# Nanobody variants against a bacterial DNA-binding protein

Target, a bacterial DNA-binding protein: MSDDDQEQTRKDFGDAVNMTAATLEKWLGTDESKEVGDKQSGESTGHASGRRIVSLLRKKRDDLTDDDLKHMRKVVGYVHRHLAQRPGGDVEDSRWRYSLMNWGHDPLEK

Starting nanobody, numbered sequentially along the chain: EVQLVESGGGLVQPGGSLTLSCAASGFTFSSFTMAWYRQAPGKKRELVAGVTSLGITFYMDSVKGRFTISRDNAKNSVYLQMNSLRAEDTAVYYCAAFKIYSRIFAYWGQGTLVTVSS

Backbone model:
């Protein structure tokens, strides 16, 4: 809630999300993005998070709400947890990579 | 020189508890993600728990609710409190330090053995 905590949250979010708003939005429109995740109706949690991340990337710093900052921390947690669990073998077309990309992180990006 | 030194392993009965400790030196501890991995004989090494430089914790599903990771930046140490231990928790436990977004390999400790057996 402090200004220092909010600043750190924005920095961590910026480190975790390595896709631009435009790149992420384009990815979210693909069949691969829509098919990853366990849902039987409607949009997966990851795909919904991706759309929210696009919105966050386009907001001005002063317009971020407490709920926005909460979601940013959730994104950082998700990305860290899944990066730590990288599968063996070729990951290029993996559900692991596609799930991370829905959360704004492409693990094959430099 | 980077060192990660684990301690606290041993033999414990099912349902019991252990606390693992890892003392770190040779790098800027506060800027690294610290994690515990384990490897049982004939199995691949797997993540158990981690804590980022911000204190964000993460756990494998199989240990969530039973294990708690914590860090103490003043002592350059990370801890794993293991409760409700089961036979399948038997493994060598390794402390690791890494930058979460780097492709660079982690620093690893030598491991400490935990045996859960009657």
């Amino acid at each position: 809630m402090s200004d220092d905590d909010q600043e750190q949250t924005r920095k961590d979010f910026g480190d975790a999300v390595n896709m631009t708003a435009a790149t992420l939005e384009k990815w979210l429109g693909t069949d691969e993005s829509k098919e990853v995740g366990d849902k039987q109706s409607g949009e997966s949690t990851g795909h919904a998070s991706g759309r929210r991340i696009v919105s966050l990337l386009r907001k001005k710093r002063d317009d971020l709400t407490d709920d926005d900052l909460k979601h940013m921390r959730k994104v950082v947690g998700y990305v860290h947890r899944h990066l730590a669990q990288r599968p063996g073998g070729d990951v290029e077309d993996s559900r692991w990579r596609y799930s991370l990309m829905n959360w704004g992180h492409d693990p094959l990006e430099k | 020189e980077v060192q990660l030194v684990e301690s606290g392993g041993g033999l414990v009965q099912p349902g019991g508890s252990l606390t693992l400790s890892c003392a770190a030196s040779g790098f800027t501890f506060s800027s690294f993600t610290m994690a515990w991995y384990r490897q049982a004989p004939g199995k691949k090494r797997e993540l158990v728990a981690g804590v980022t430089s911000l204190g964000i914790t993460f756990y494998m599903d199989s240990v969530k609710g039973r294990f708690t990771i914590s860090r103490d930046n003043a002592k350059n140490s990370v801890y794993l409190q293991m409760n409700s231990l089961r036979a399948e928790d038997t493994a060598v436990y390794y402390c690791a330090a890494f930058k979460i977004y780097s492709r660079i390999f982690a620093y690893w400790g030598q491991g400490t053995l935990v045996t859960v057996s009657s």

All structures and outcomes here were computed, and none was measured.

1. Y59H+Y101W ranked far worse than the starting design, the first reference. In the binder's CDR3, Y101 had packed against target D15, A16, H80, L83 and H105, hydrogen-bonding to H80 and the A16 backbone. Y59 in CDR2 had only grazed target R81. The variant could not be placed reliably, and this result did not separate the swaps.

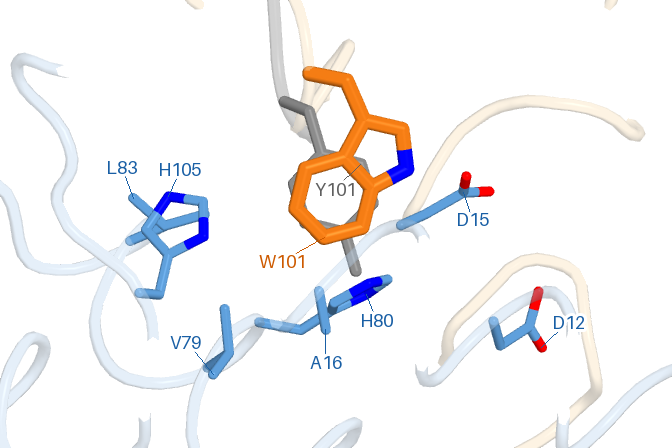
Y101W near target D15, A16, H80 and L83, with the old side chain gray, the new one orange and target residues blue. The close-ups each come from a single predicted structure, whose polar contacts are dashed; some don't hold up in repeat predictions, and the text doesn't count them.

2. With I100S+Y101S, predicted affinity decreased sharply. Binder I100, like its CDR3 neighbor Y101, had rested on H80 and L83 of a target helix. No dependable binding mode emerged, perhaps because the small, polar serines together left too little surface to cover that patch.

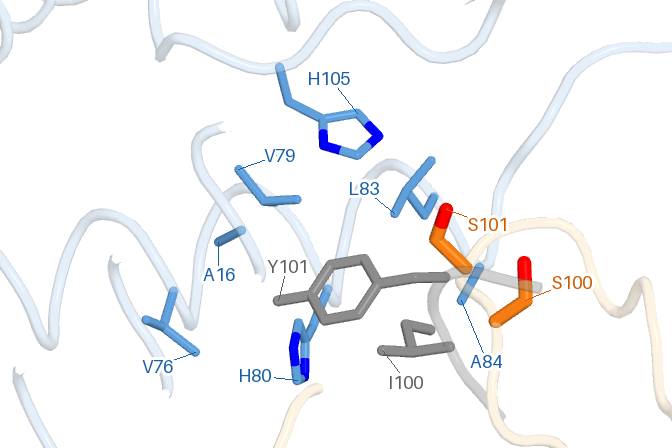
I100S+Y101S overlaid on the reference pose, near target A16, H80, L83 and H105.

3. Y101W alone was predicted to bind much more weakly. Its placement was again uncertain, so this swap sufficed for a large loss without Y59H. The larger indole may fit poorly where tyrosine lay among target A16, H80 and L83.

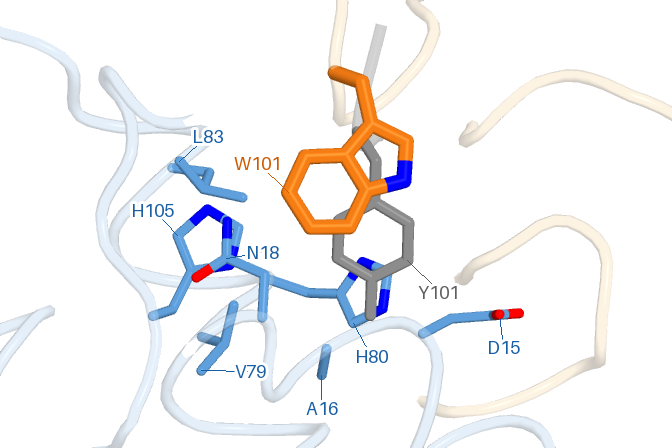
Y101W among target D15, A16, H80, L83 and H105.

4. F58E+Y101L ranked far worse. F58 in the binder's CDR2 had lain against target H80, R81 and A84. The variant traded that ring for a negative charge and also gave up the tyrosine's ring and hydroxyl. Without a trustworthy model of the complex, the cause stayed open.

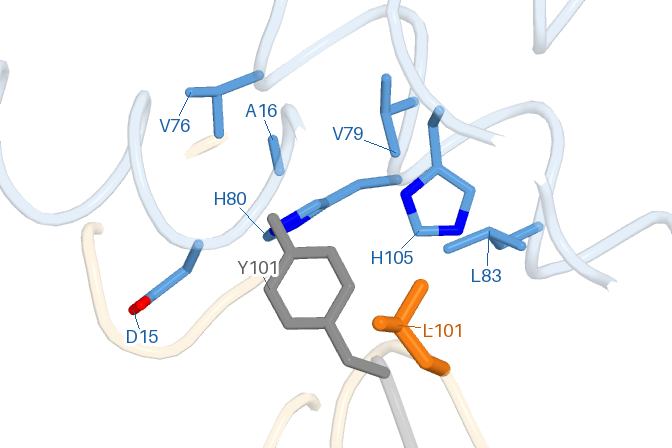
Y101L superimposed on the reference pose, beside target D15, A16, H80 and L83.

5. Y101D was predicted to be harmless, ranking about level with the reference, which was retained. Aspartate kept none of the tyrosine's contacts, and binder F58 left target A84. However, T33 in the binder's CDR1 gained a hydrogen bond to target H80, and binder I100 reached target A16. These gains may have compensated for the missing ring.

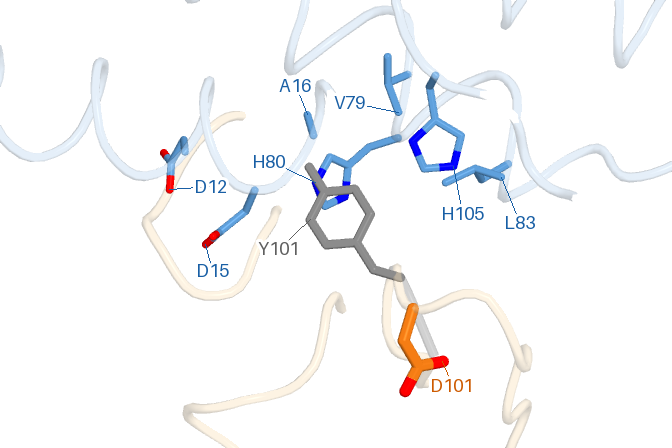
Y101D with target D12, D15, A16, H80 and H105.

6. L54G+I100L ranked better and became the reference. In CDR2, L54 had packed against target Q8 and D12, which glycine only skimmed, while L100 kept isoleucine's contacts with target H80 and L83. Binder I56 now met target R73, and binder D61 formed a salt bridge with target R81. Binder F58 and Y101 lost their packing against target A84 and L83, respectively. Removing bulk may have let CDR2 settle differently, but neither swap was tested alone.

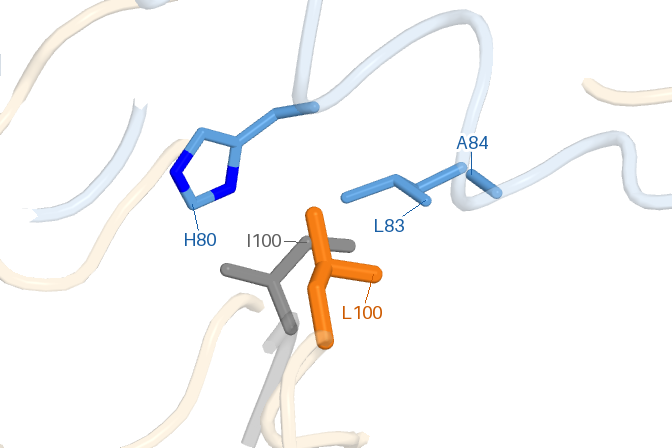
I100L beside target H80, L83 and A84.

7. F58Y was predicted to be very harmful. The binder's ring still lay against target H80 and R81 and now also reached G77, so the contacts do not explain the loss. One possibility is that the added hydroxyl was costly to bury against the helix without a hydrogen-bond partner.

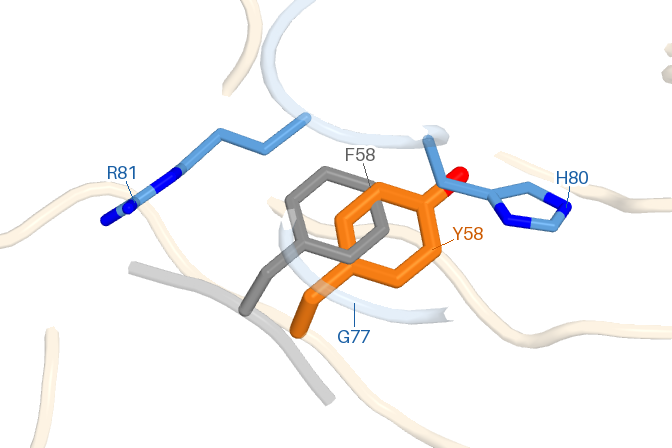
F58Y next to target G77, H80 and R81.

8. Predicted affinity was far lower for T52N+Y101R. Binder T52 in CDR2 had touched target H80, while Y101 had hydrogen-bonded to the backbone of target D15 and A16 and leaned on D15 and H105. The more polar asparagine and long, charged arginine yielded no reliable complex, and their effects could not be separated.

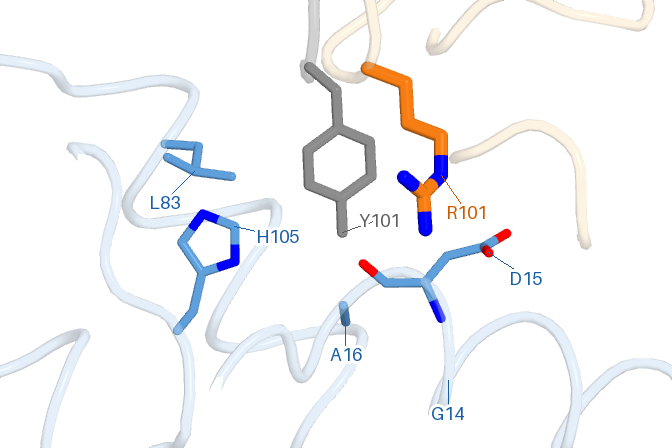
Y101R overlaid on the reference pose, near target G14, D15, A16 and H105.

9. F58S+Y101V was predicted to bind far more weakly. Its position on the target remained unresolved. Serine and valine are much shorter than the binder rings they replaced, so cover over target H80 and R81 may have vanished along with the hydrogen bonds to target D15 and A16.

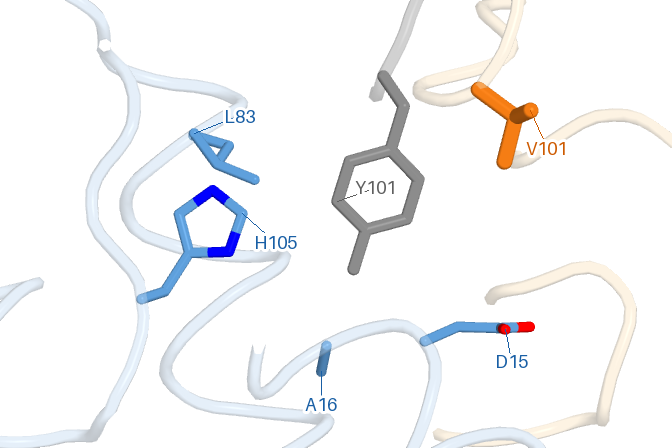
Y101V placed on the reference pose, with target D15, A16, L83 and H105.

10. With Y59Q, predicted affinity increased greatly, and this variant became the reference. Like the tyrosine before it, the CDR2 glutamine only brushed target R81. Binder framework residue M60 gained packing against target Q85, while binder D61 lost its salt bridge and Y101 its packing against target D15. These shifts do not readily explain so large a gain, which may have been indirect.

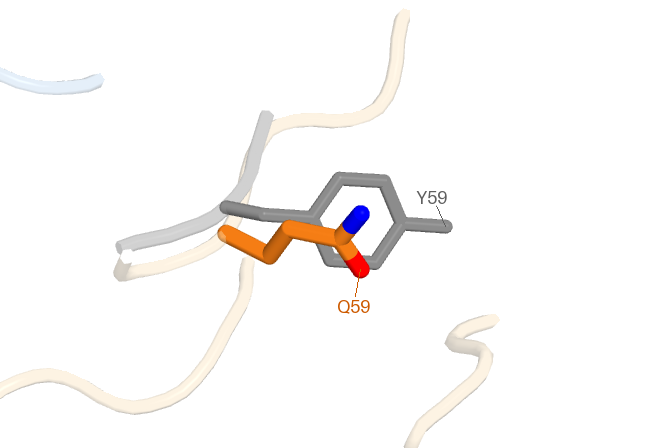
Y59Q, with no target residue near enough to be drawn.

11. Y101N ranked worse. In the reference, binder Y101 hydrogen-bonded to the target's D15 backbone and lay against target H105 and K110. Asparagine merely packed against D15 and was probably too short to span those sites. Similarly sized aspartate had been tolerated in the starting design, so the cost may depend on the surrounding interface.

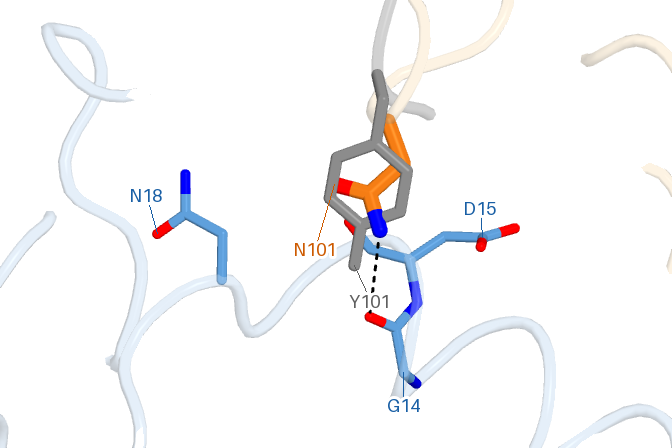
Y101N near target G14, D15 and N18, with the reference binder overlaid on the new pose.

12. R103Q lowered predicted affinity. Neither side chain at this CDR3 position made lasting contact with the target. Binder T33 gained packing against target H80, but Y101 lost its hydrogen bond to the target's D15 backbone. Arginine may have helped indirectly, through loop shape or its positive charge.

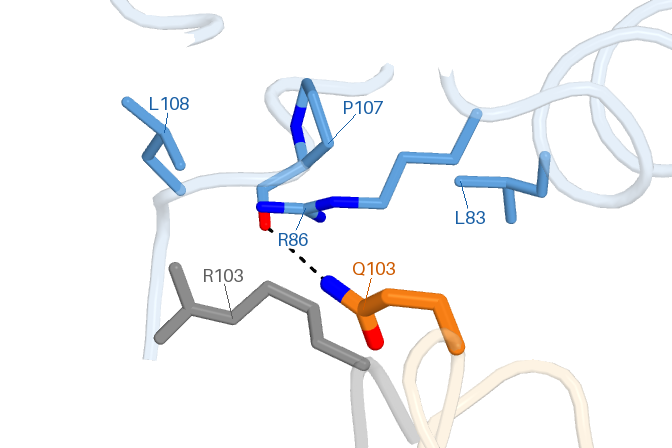
R103Q with target L83, R86, P107 and L108.

13. F98L+Y101R ranked far worse. In CDR3, leucine lost the contact F98 had made with target A84. Binder R101 hydrogen-bonded to the backbone of target G14 and V17, bonded through its own backbone to D15, and packed against D15 and N18. Binder T52 and S53 gained hydrogen bonds to target D12. Meanwhile, binder T33 and framework Y37 lost theirs to target H80 and the A84 backbone, and framework L47 left target Q85. The new polar contacts apparently could not replace the hold around H80 to Q85.

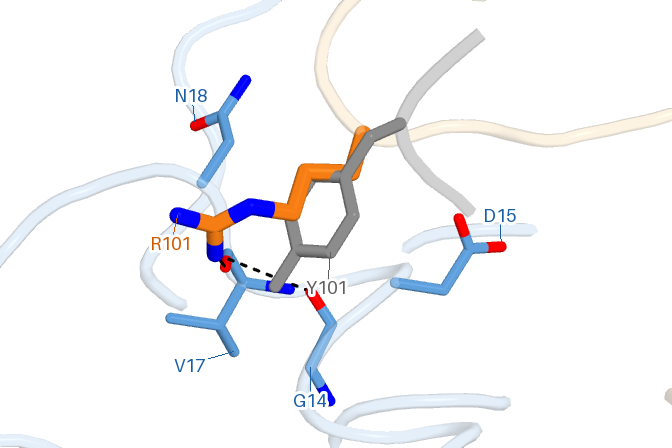
Y101R near target G14, D15, V17 and N18, with the reference binder superimposed on the new pose.

14. G54H was predicted to bind much more weakly. The binder's histidine hydrogen-bonded to target Q8 and D12 and packed against Q8, where glycine had made little contact, but binder Y101 lost its bond to the target's D15 backbone. Bulk here may nudge the binder from its preferred position, which would also fit the gain in the variant that removed L54.

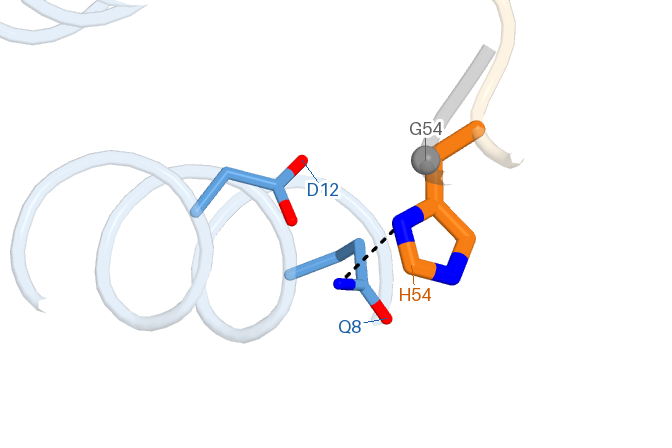
G54H beside target Q8 and D12.

15. I56G brought a large decrease in predicted affinity. The CDR2 isoleucine had rested on target R73 and V76, and without it no convincing complex was modelled. Glycine probably removed useful nonpolar packing and may have made a loop already carrying G54 too flexible.

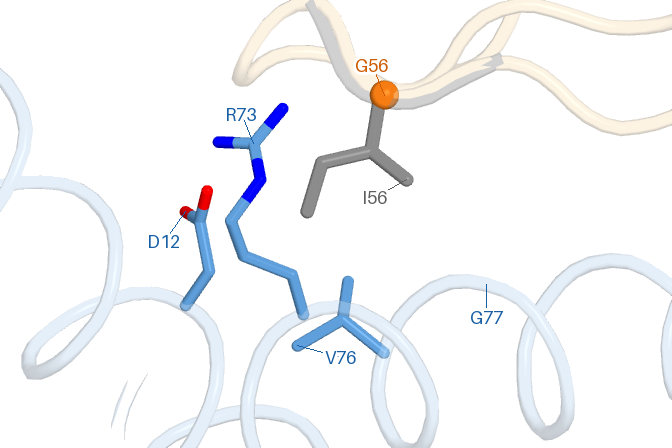
I56G overlaid on the reference pose, near target R73, V76 and G77.

16. F98L alone was predicted to bind more tightly and became the reference. Leucine only grazed target A84, where phenylalanine had packed. Binder Y101 regained packing against target D15 and A16 and exchanged its D15 backbone hydrogen bond for one to H80, while binder L100 lost contact with D15. The smaller side chain may have let CDR3 reseat. This result points to Y101R as the harmful swap in variant 13.

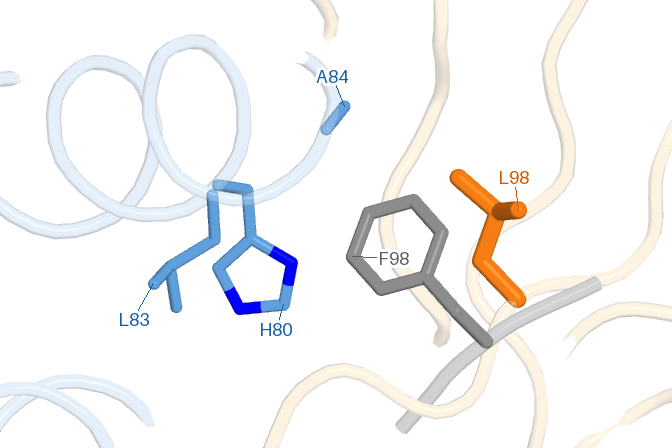
F98L next to target H80, L83 and A84.

The best design carried L54G+Y59Q+F98L+I100L and ranked far better than the start, with a confidently predicted interface: EVQLVESGGGLVQPGGSLTLSCAASGFTFSSFTMAWYRQAPGKKRELVAGVTSGGITFQMDSVKGRFTISRDNAKNSVYLQMNSLRAEDTAVYYCAALKLYSRIFAYWGQGTLVTVSS

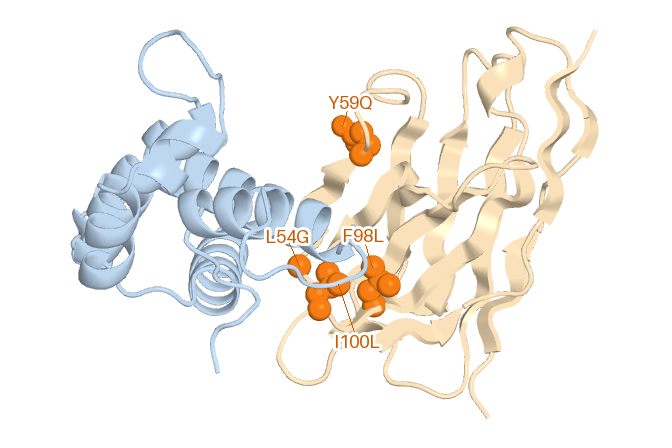
The final complex, with the target pale blue, the binder pale orange and side chains that differ from the start as orange spheres.

Against this target, the predictions favored covering the helical face from R73 to A84 and the adjoining Q85. Target H80 was central, with binder T52, F58, L100 and Y101 packed around it and T33 and Y101 supplying hydrogen bonds. Binder I56 covered target R73 and V76, while framework Y37, L47 and M60 held the A84 and Q85 end.

On the binder, the preferred side chains were nonpolar isoleucine at 56, phenylalanine at 58, glutamine at 59, leucine at 98 and arginine at 103, the last three with little direct contact. Glycine at 54 and leucine at 100 were favored as a pair. Tyrosine at 101 linked target D15 and A16 to H80, although aspartate was tolerated there in the starting design.

The predictions argued against histidine at 54, glycine at 56, a hydroxyl on the ring at 58, and tryptophan, arginine or asparagine at 101. Variants that added hydrogen bonds to target Q8 or D12 ranked far worse, so extra contacts alone were a poor guide to predicted affinity.